Cystatin-B and an Antibody: Learning a Surface One Change at a Time

The target is cystatin-B, a small human inhibitor of cysteine proteases, and the site on it poses a mixed chemical problem. Neighboring strands and loops offer greasy patches, small residues with little side chain to hold, and exposed backbone that wants hydrogen-bonding partners. Charge is sparse. A binder must therefore bury aromatic surface and satisfy polar groups side by side. Every structure and every verdict here is computed; none is measured.

Target, cystatin-B: MMMCGGLSDPVAADEKVQTICDGVKNHVEAKLGKNYGVFTAKSYTTQVVAGTNYFIKVHVGGDEHIHLRVYQRLPCNGGETELSDVQEGKSHHDPIEHF

Our binder is an antibody Fv, numbered sequentially along each chain. Starting design: VH: DVQLQESGPSLVKPSQTLSLTCSVTGDSIKHDEGSWIRKFPGNRLEYMGYVDDKDNTYYNPSLKSRISITRDTSKNQYYLDLNSVTTEDTATYYCANTGTEYWGQGTLVTVSA VL: DIVLTQSPATLSVTPGNSVSLSCRASQSIDDYLHWYQQKSHESPRLLIKYAKESASGIPSRFSGSGSGTDFTLSINSVETEDFGMYFCQQNYDLPLTFGGGTKLEIK

The two are predicted to dock like this:
Amino acid sequence: MMMCGGLSDPVAADEKVQTICDGVKNHVEAKLGKNYGVFTAKSYTTQVVAGTNYFIKVHVGGDEHIHLRVYQRLPCNGGETELSDVQEGKSHHDPIEHF
Amino acid sequence: DVQLQESGPSLVKPSQTLSLTCSVTGDSIKHDEGSWIRKFPGNRLEYMGYVDDKDNTYYNPSLKSRISITRDTSKNQYYLDLNSVTTEDTATYYCANTGTEYWGQGTLVTVSA
Amino acid sequence: DIVLTQSPATLSVTPGNSVSLSCRASQSIDDYLHWYQQKSHESPRLLIKYAKESASGIPSRFSGSGSGTDFTLSINSVETEDFGMYFCQQNYDLPLTFGGGTKLEIK
């Protein structure tokens, strides 16, 4: 069987993932030139790297969603998060894809 | 569908440099982290190191600076160089993409006089 | 380095029965524990990440549990394609380390 690349199936976001999103919200807003009144993580998946990459679907109002890629350092390195990239123009139906 | 294929010599003499290539198809390595892992006789796995999407590297201190990991995004390949090999470096070498999530089939490298 | 100790080294099971594989860490690694399967002549395959999250395309009969130092991979109703080696791995601290493996074989 050929290996399928890309991300694992997303699961529902929890408070841990929402905290990660809140921690990068200012960087997202600065990058996009926007201010979001709604910034709710809906679903996410991870990648096992030297650290953790999070791919998160975030509801930002109406049917508008964005997808975030956030890198979290290894716990031994403090566990700090940084925004790696953002995809705009998503709906709740758009699958989270690798970017 | 991401696939990884290791290539390189299957036999290397002591004191030489072991050079392996990991060819990735099905997705670009530009935004990914590539790792090298080896499995010794007896099924012991050793994490060797990574190169990330910004060309930062990490090398396991057990390899005592004998290791170099690089990549070429235009060829979609990762590379492993291991200098000054001994018979203790005989192992099956794997590359992995997306950190350690997707692995190649591995290539056996024997170090022998 | 963080040492991961897997037990048992070999586990013999009749298809249809359920099994549990153990991985114990030499220090707390929270939930930064991952499980791989490697069948003969195949690439390792990620099964479970972060102790209990299923990887892409993994059958529901595989599940993970534990946190801190003691972790378990459970396989409900083992199927013939499940026989092979199982490794745990931690990404709490560098270098990343693997357990010694458990061989799951037909009884």

In the starting model, heavy-chain Tyr102 and Glu101 reach target residues Met3 to Gly6 and Gln47 to Val48, while heavy-chain Glu33 and Tyr50 meet target Val49 and Ala50. The light chain covers target Ser8, Thr46, Val48 and Thr52, plus the loop from Leu74 to Cys76. This design is our first baseline, and each round is judged against the baseline of the moment.

1. We open with heavy-chain Y102F + light-chain Y32V. The pair is disfavored by the calculation, and the baseline stays. Tyr102, in the third heavy-chain CDR, packs on target Met3 and Gly5 and hydrogen-bonds to the backbone of Cys4 and Gly6. Light-chain Tyr32, in the first CDR, packs on target Pro75. Phenylalanine lacks the hydroxyl and valine lacks the ring, which may be the cost, but the model settles on no reliable placement for the new pair and the two effects can't be separated.

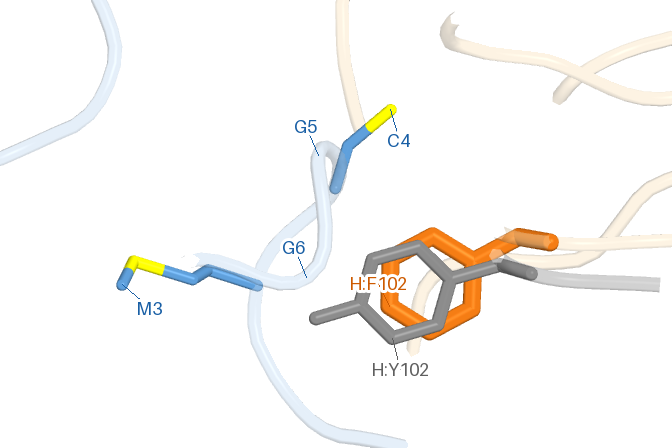
Heavy-chain Y102F, with the old side chain in gray, the new one in orange and target residues Met3, Cys4, Gly5 and Gly6 in blue. In every panel, a dashed line is a polar contact in that particular model; the description keeps to bonds found in a majority of the models.

2. Next comes heavy-chain T98R + heavy-chain Y102P + light-chain L94N. This trio is a poorer predicted binder, so the baseline holds. Thr98 packs on target Gln47, Tyr102 works the Met3 to Gly6 stretch, and light-chain Leu94 packs on target Leu74. Proline cannot supply tyrosine's ring or hydroxyl, and asparagine is a more polar partner for a leucine; either could hurt. Again the predicted pose is too uncertain to assign blame.

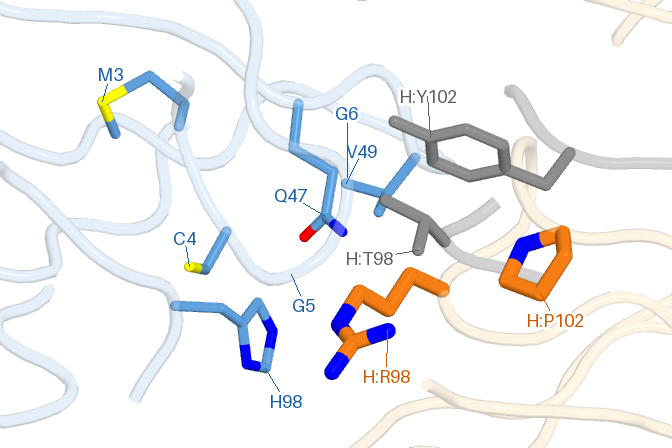
Heavy-chain T98R and Y102P, beside target residues Met3 to Gly6, Gln47, Val49 and His98.

3. Now light-chain H34N + light-chain Y92R. The calculation disfavors it, and we keep the baseline. His34 packs on target Val48, and Tyr92, in the third CDR, packs on target Pro75. A plausible reading is that arginine trades an aromatic face for a charge where the partner is a nonpolar proline. No dependable pose emerges, though, and H34N may share the cost.

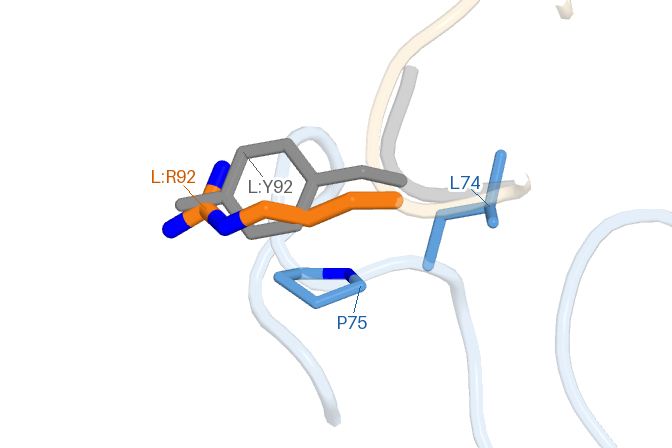
Light-chain Y92R, beside target residues Leu74 and Pro75.

4. This round is heavy-chain T98N + light-chain Y50W + light-chain L96F. It is a better predicted binder and becomes the new baseline. Asn98 keeps its packing on target Gln47 and adds hydrogen bonds to Gln47 and to the backbone of Gly6. Trp50, in the second light-chain CDR, swaps a hydrogen bond with target Thr52 for one with Thr46, and packs on Thr46, Val48 and Thr52. Phe96 packs on target Val49, Ala50 and Leu74, where Leu96 had no steady contact. Larger aromatic surface probably helps, but the three changes arrive together and share the credit.

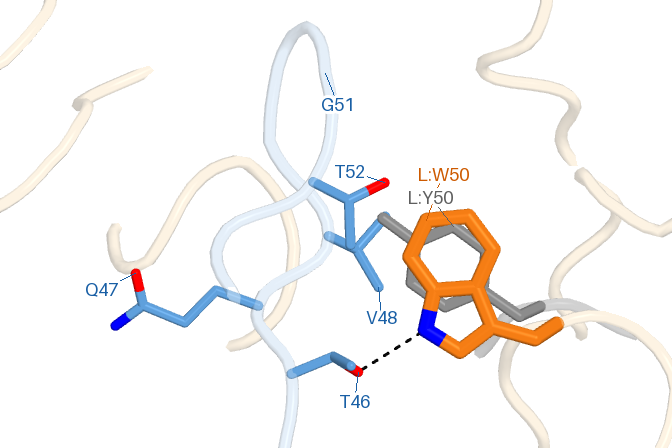
Light-chain Y50W, beside target residues Thr46, Gln47, Val48, Gly51 and Thr52.

5. We try light-chain Y32F + light-chain W50Y + light-chain F96L. The result is a poorer predicted binder, and the baseline remains. Phe32 still packs on target Pro75. Tyr50, however, touches only Thr52, by packing and a hydrogen bond, and Leu96 loses its steady contacts. The likeliest reason is the lost aromatic surface at 50 and 96, though the round cannot say which matters more.

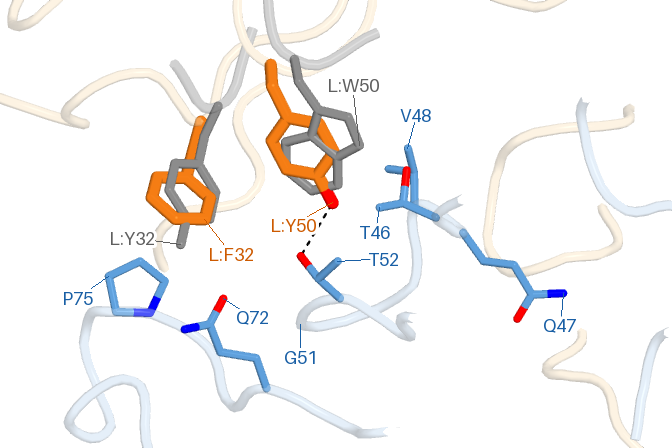
Light-chain W50Y and Y32F, beside target residues Thr46, Gln47, Val48, Gly51, Thr52, Gln72 and Pro75.

6. A single change follows: heavy-chain Y50R, in the second CDR. It is disfavored by the calculation, and the baseline is kept. Tyr50 packs on target Ala50; Arg50 has almost no contact with it. Arginine's charge presumably gains little beside a small nonpolar alanine. Because the change stands alone, the loss belongs to it.

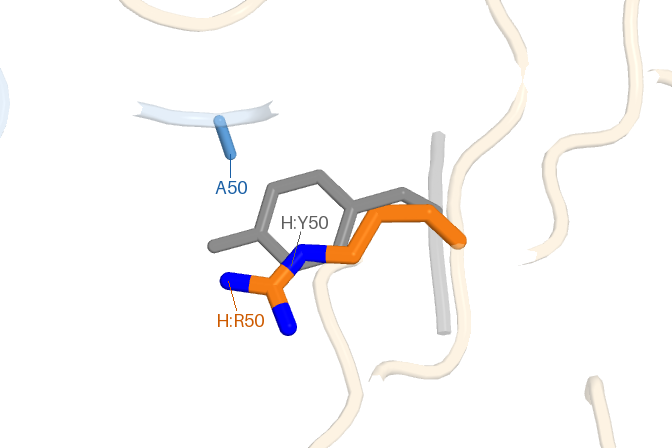
Heavy-chain Y50R, beside target residue Ala50.

7. Heavy-chain N56K comes next, also in the second CDR. The calculation is indifferent, and the baseline does not move. Neither asparagine nor lysine has a steady contact with the target here, which fits the flat result.

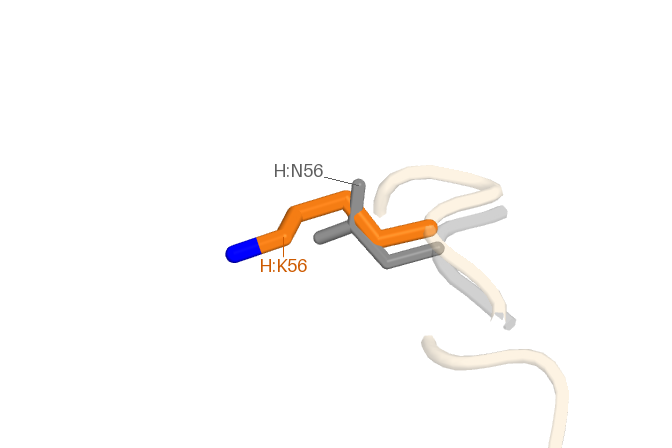
Heavy-chain N56K, with no target residue close enough to be drawn.

8. Consider heavy-chain D52N + light-chain D30E. The pair is favored by the calculation and becomes the baseline. Yet none of these side chains, old or new, steadily touches the target. The one gain is elsewhere: heavy-chain Lys54 forms a salt bridge with target Glu82. Whether that accounts for the improvement, the contacts do not tell us.

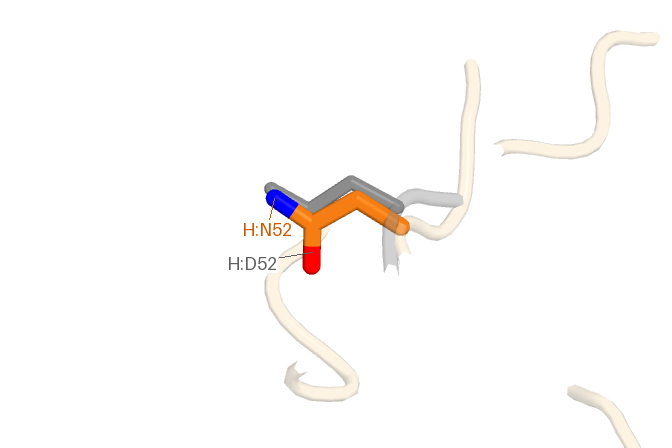
Heavy-chain D52N, with no target residue close enough to be drawn.

9. Here we combine heavy-chain H31W + light-chain W50F. It is a poorer predicted binder, so the baseline stands. At heavy-chain 31 the backbone hydrogen bond to target Arg69 survives, but packing on target Phe99 disappears. Light-chain Phe50 packs on Thr46 and Thr52, losing Val48 and the hydrogen bond to Thr46. Phenylalanine's side chain cannot hydrogen-bond, a probable part of the cost, with H31W possibly adding its own.

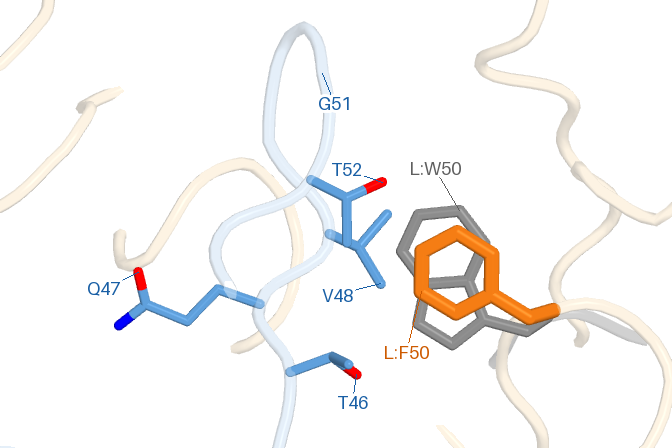
Light-chain W50F, beside target residues Thr46, Gln47, Val48, Gly51 and Thr52.

10. Heavy-chain D32L, in the first CDR, is tested alone. The calculation disfavors it, and we hold the baseline. Asp32 hydrogen-bonds to target His98; Leu32 is left with only a marginal contact. Leucine's side chain is nonpolar and cannot replace that bond, which may be why it fares worse.

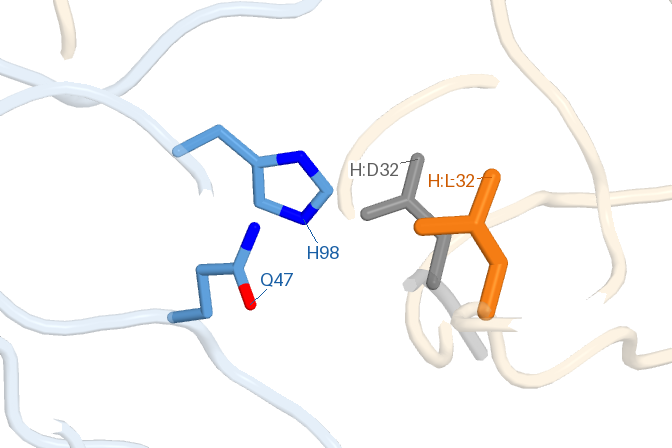
Heavy-chain D32L, beside target residues Gln47 and His98.

11. Heavy-chain N98R returns us to the third CDR. As a predicted binder it is about level with the baseline, which we keep. Asn98 packs on and hydrogen-bonds to target Gln47. Arg98 drops that bond but packs on both Gln47 and His98, while light-chain Lys49 loses a hydrogen bond to target Thr46. Gains and losses may roughly cancel.

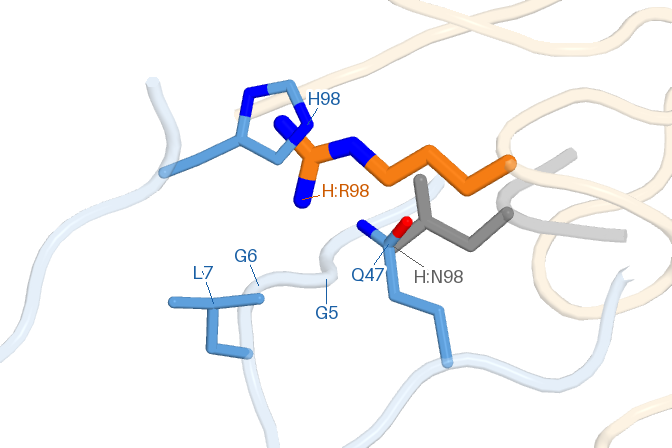
Heavy-chain N98R, beside target residues Gly5, Gly6, Leu7, Gln47 and His98.

12. Now heavy-chain E33W + heavy-chain N98K + light-chain F96Y. This is a far poorer predicted binder, and the baseline stays. Glu33 packs on target Val49 and hydrogen-bonds to the backbone of Ala50, a bond that tryptophan's bulky, uncharged side chain may not replace. With no trustworthy pose and three changes at once, that remains a suspicion.

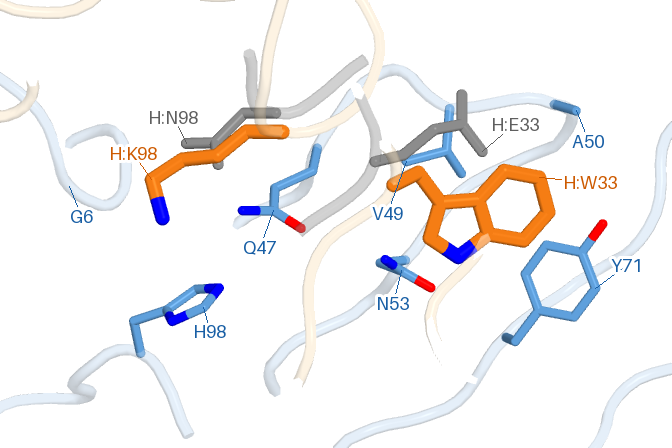
Heavy-chain N98K and E33W, beside target residues Gly6, Gln47, Val49, Ala50, Asn53, Tyr71 and His98.

13. Heavy-chain D32E keeps the charge and lengthens the side chain. It is disfavored by the calculation; the baseline is unchanged. Glu32 actually gains contacts, hydrogen-bonding to target Gln47 and His98 and packing on His98. But heavy-chain Asp27 loses its bond to His98, and Asn98 loses its bond to Gln47. The larger side chain perhaps displaces useful neighbors.

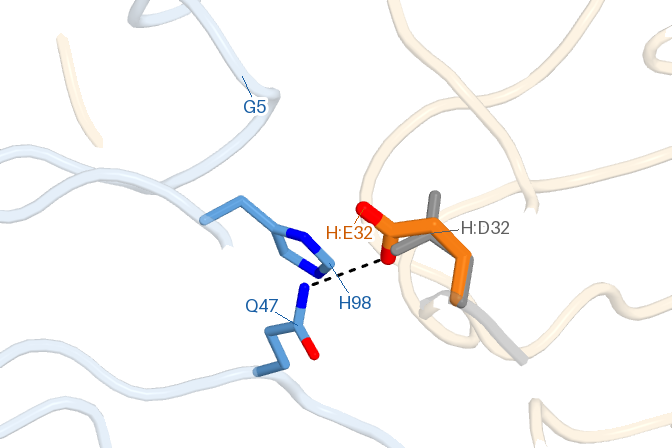
Heavy-chain D32E, beside target residues Gly5, Gln47 and His98.

14. The next set is heavy-chain E33V + light-chain W50Y + light-chain F96L. It proves a far poorer predicted binder, leaving the baseline in place. Val33 still packs on target Val49 but loses the hydrogen bond to the backbone of Ala50, which its nonpolar side chain cannot make. Tyr50 keeps much of its packing and bonds to Thr52 instead of Thr46; Leu96 keeps Ala50 but loses Leu74. The missing bond at 33 is a reasonable suspect, not a proven one.

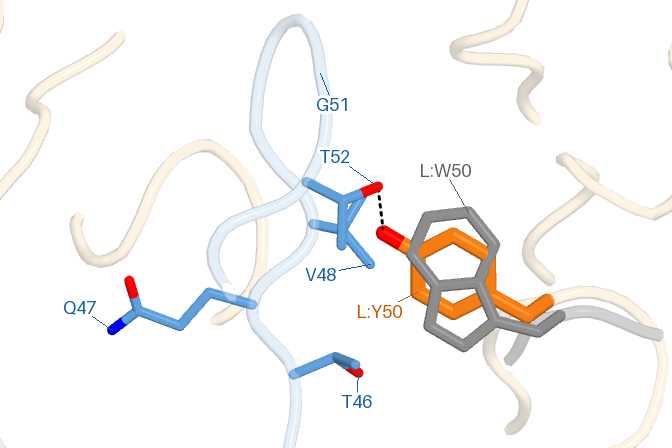
Light-chain W50Y, beside target residues Thr46, Gln47, Val48, Gly51 and Thr52.

15. Heavy-chain D32S revisits the first CDR. It is favored by the calculation and becomes the baseline. Strikingly, Ser32 gives up the hydrogen bond to target His98 and barely meets that residue, and Asn98 loses its bond to Gln47. The contacts do not explain the gain. Perhaps a small, polar, uncharged side chain simply suits this spot.

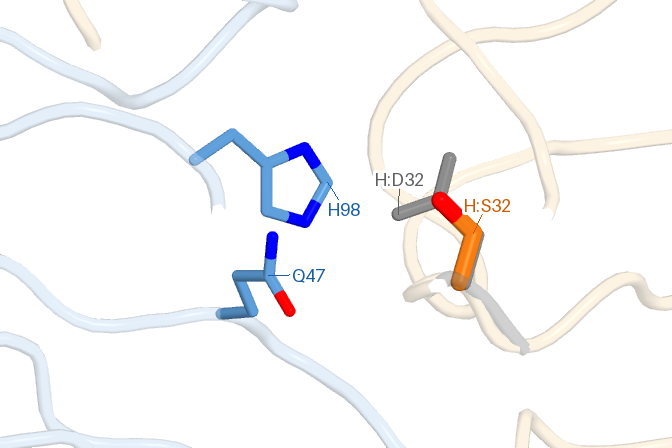
Heavy-chain D32S, beside target residues Gln47 and His98.

16. Light-chain Y32N is also made alone. It is a better predicted binder and is carried forward. Asn32 gives up nearly all the packing on target Pro75. Elsewhere, light-chain Asn91 gains a hydrogen bond to the backbone of Gly51, and heavy-chain His31 packs on His98. Those gains may outweigh the lost packing.

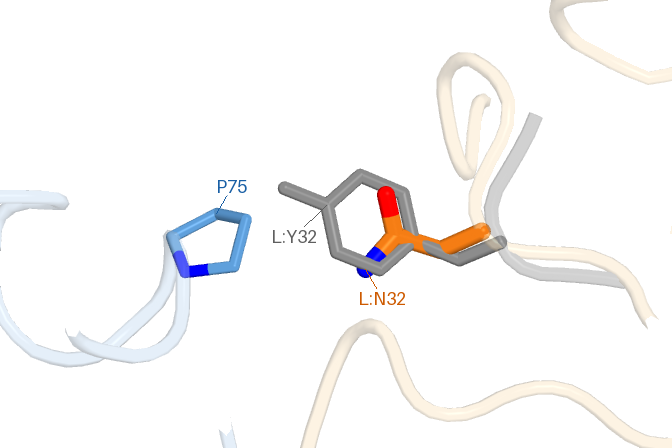
Light-chain Y32N, beside target residue Pro75.

The design from this last round is the best overall, and is predicted to be far better than the start, with a confidently modelled interface. Final design: VH: DVQLQESGPSLVKPSQTLSLTCSVTGDSIKHSEGSWIRKFPGNRLEYMGYVNDKDNTYYNPSLKSRISITRDTSKNQYYLDLNSVTTEDTATYYCANNGTEYWGQGTLVTVSA VL: DIVLTQSPATLSVTPGNSVSLSCRASQSIEDNLHWYQQKSHESPRLLIKWAKESASGIPSRFSGSGSGTDFTLSINSVETEDFGMYFCQQNYDLPFTFGGGTKLEIK

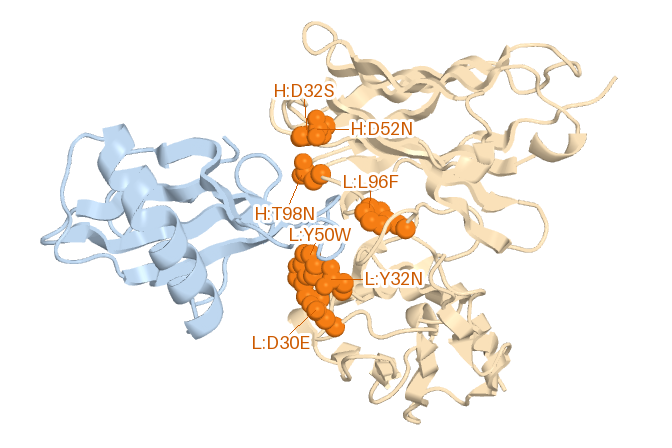
The whole final complex, with the target in pale blue, the binder in pale orange and the side chains that differ from the start as orange spheres.

So what does this target want? The predictions favor aromatic side chains against its greasy and small residues. Heavy-chain Tyr50 belongs over Ala50, where arginine alone does worse. Light-chain Trp50 spans Thr46, Val48 and Thr52, and Phe96 covers Ala50 and Leu74; their replacements lose every time, though always in company. Heavy-chain 33 and 102 seem to need side chains that both pack and hydrogen-bond to backbone: glutamate and tyrosine are retained, and their replacements also fail only within groups. Heavy-chain 98 suits asparagine, tolerates arginine, and leaves lysine unresolved. At heavy-chain 32, tested alone each time, small and polar serine beats aspartate, while leucine and glutamate do worse. Light-chain 32 prefers asparagine to tyrosine, so packing on Pro75 there is dispensable. What to avoid, then, is charge over Ala50, bulk or grease at heavy-chain 32, and the assumption that more contacts always mean a better predicted binder.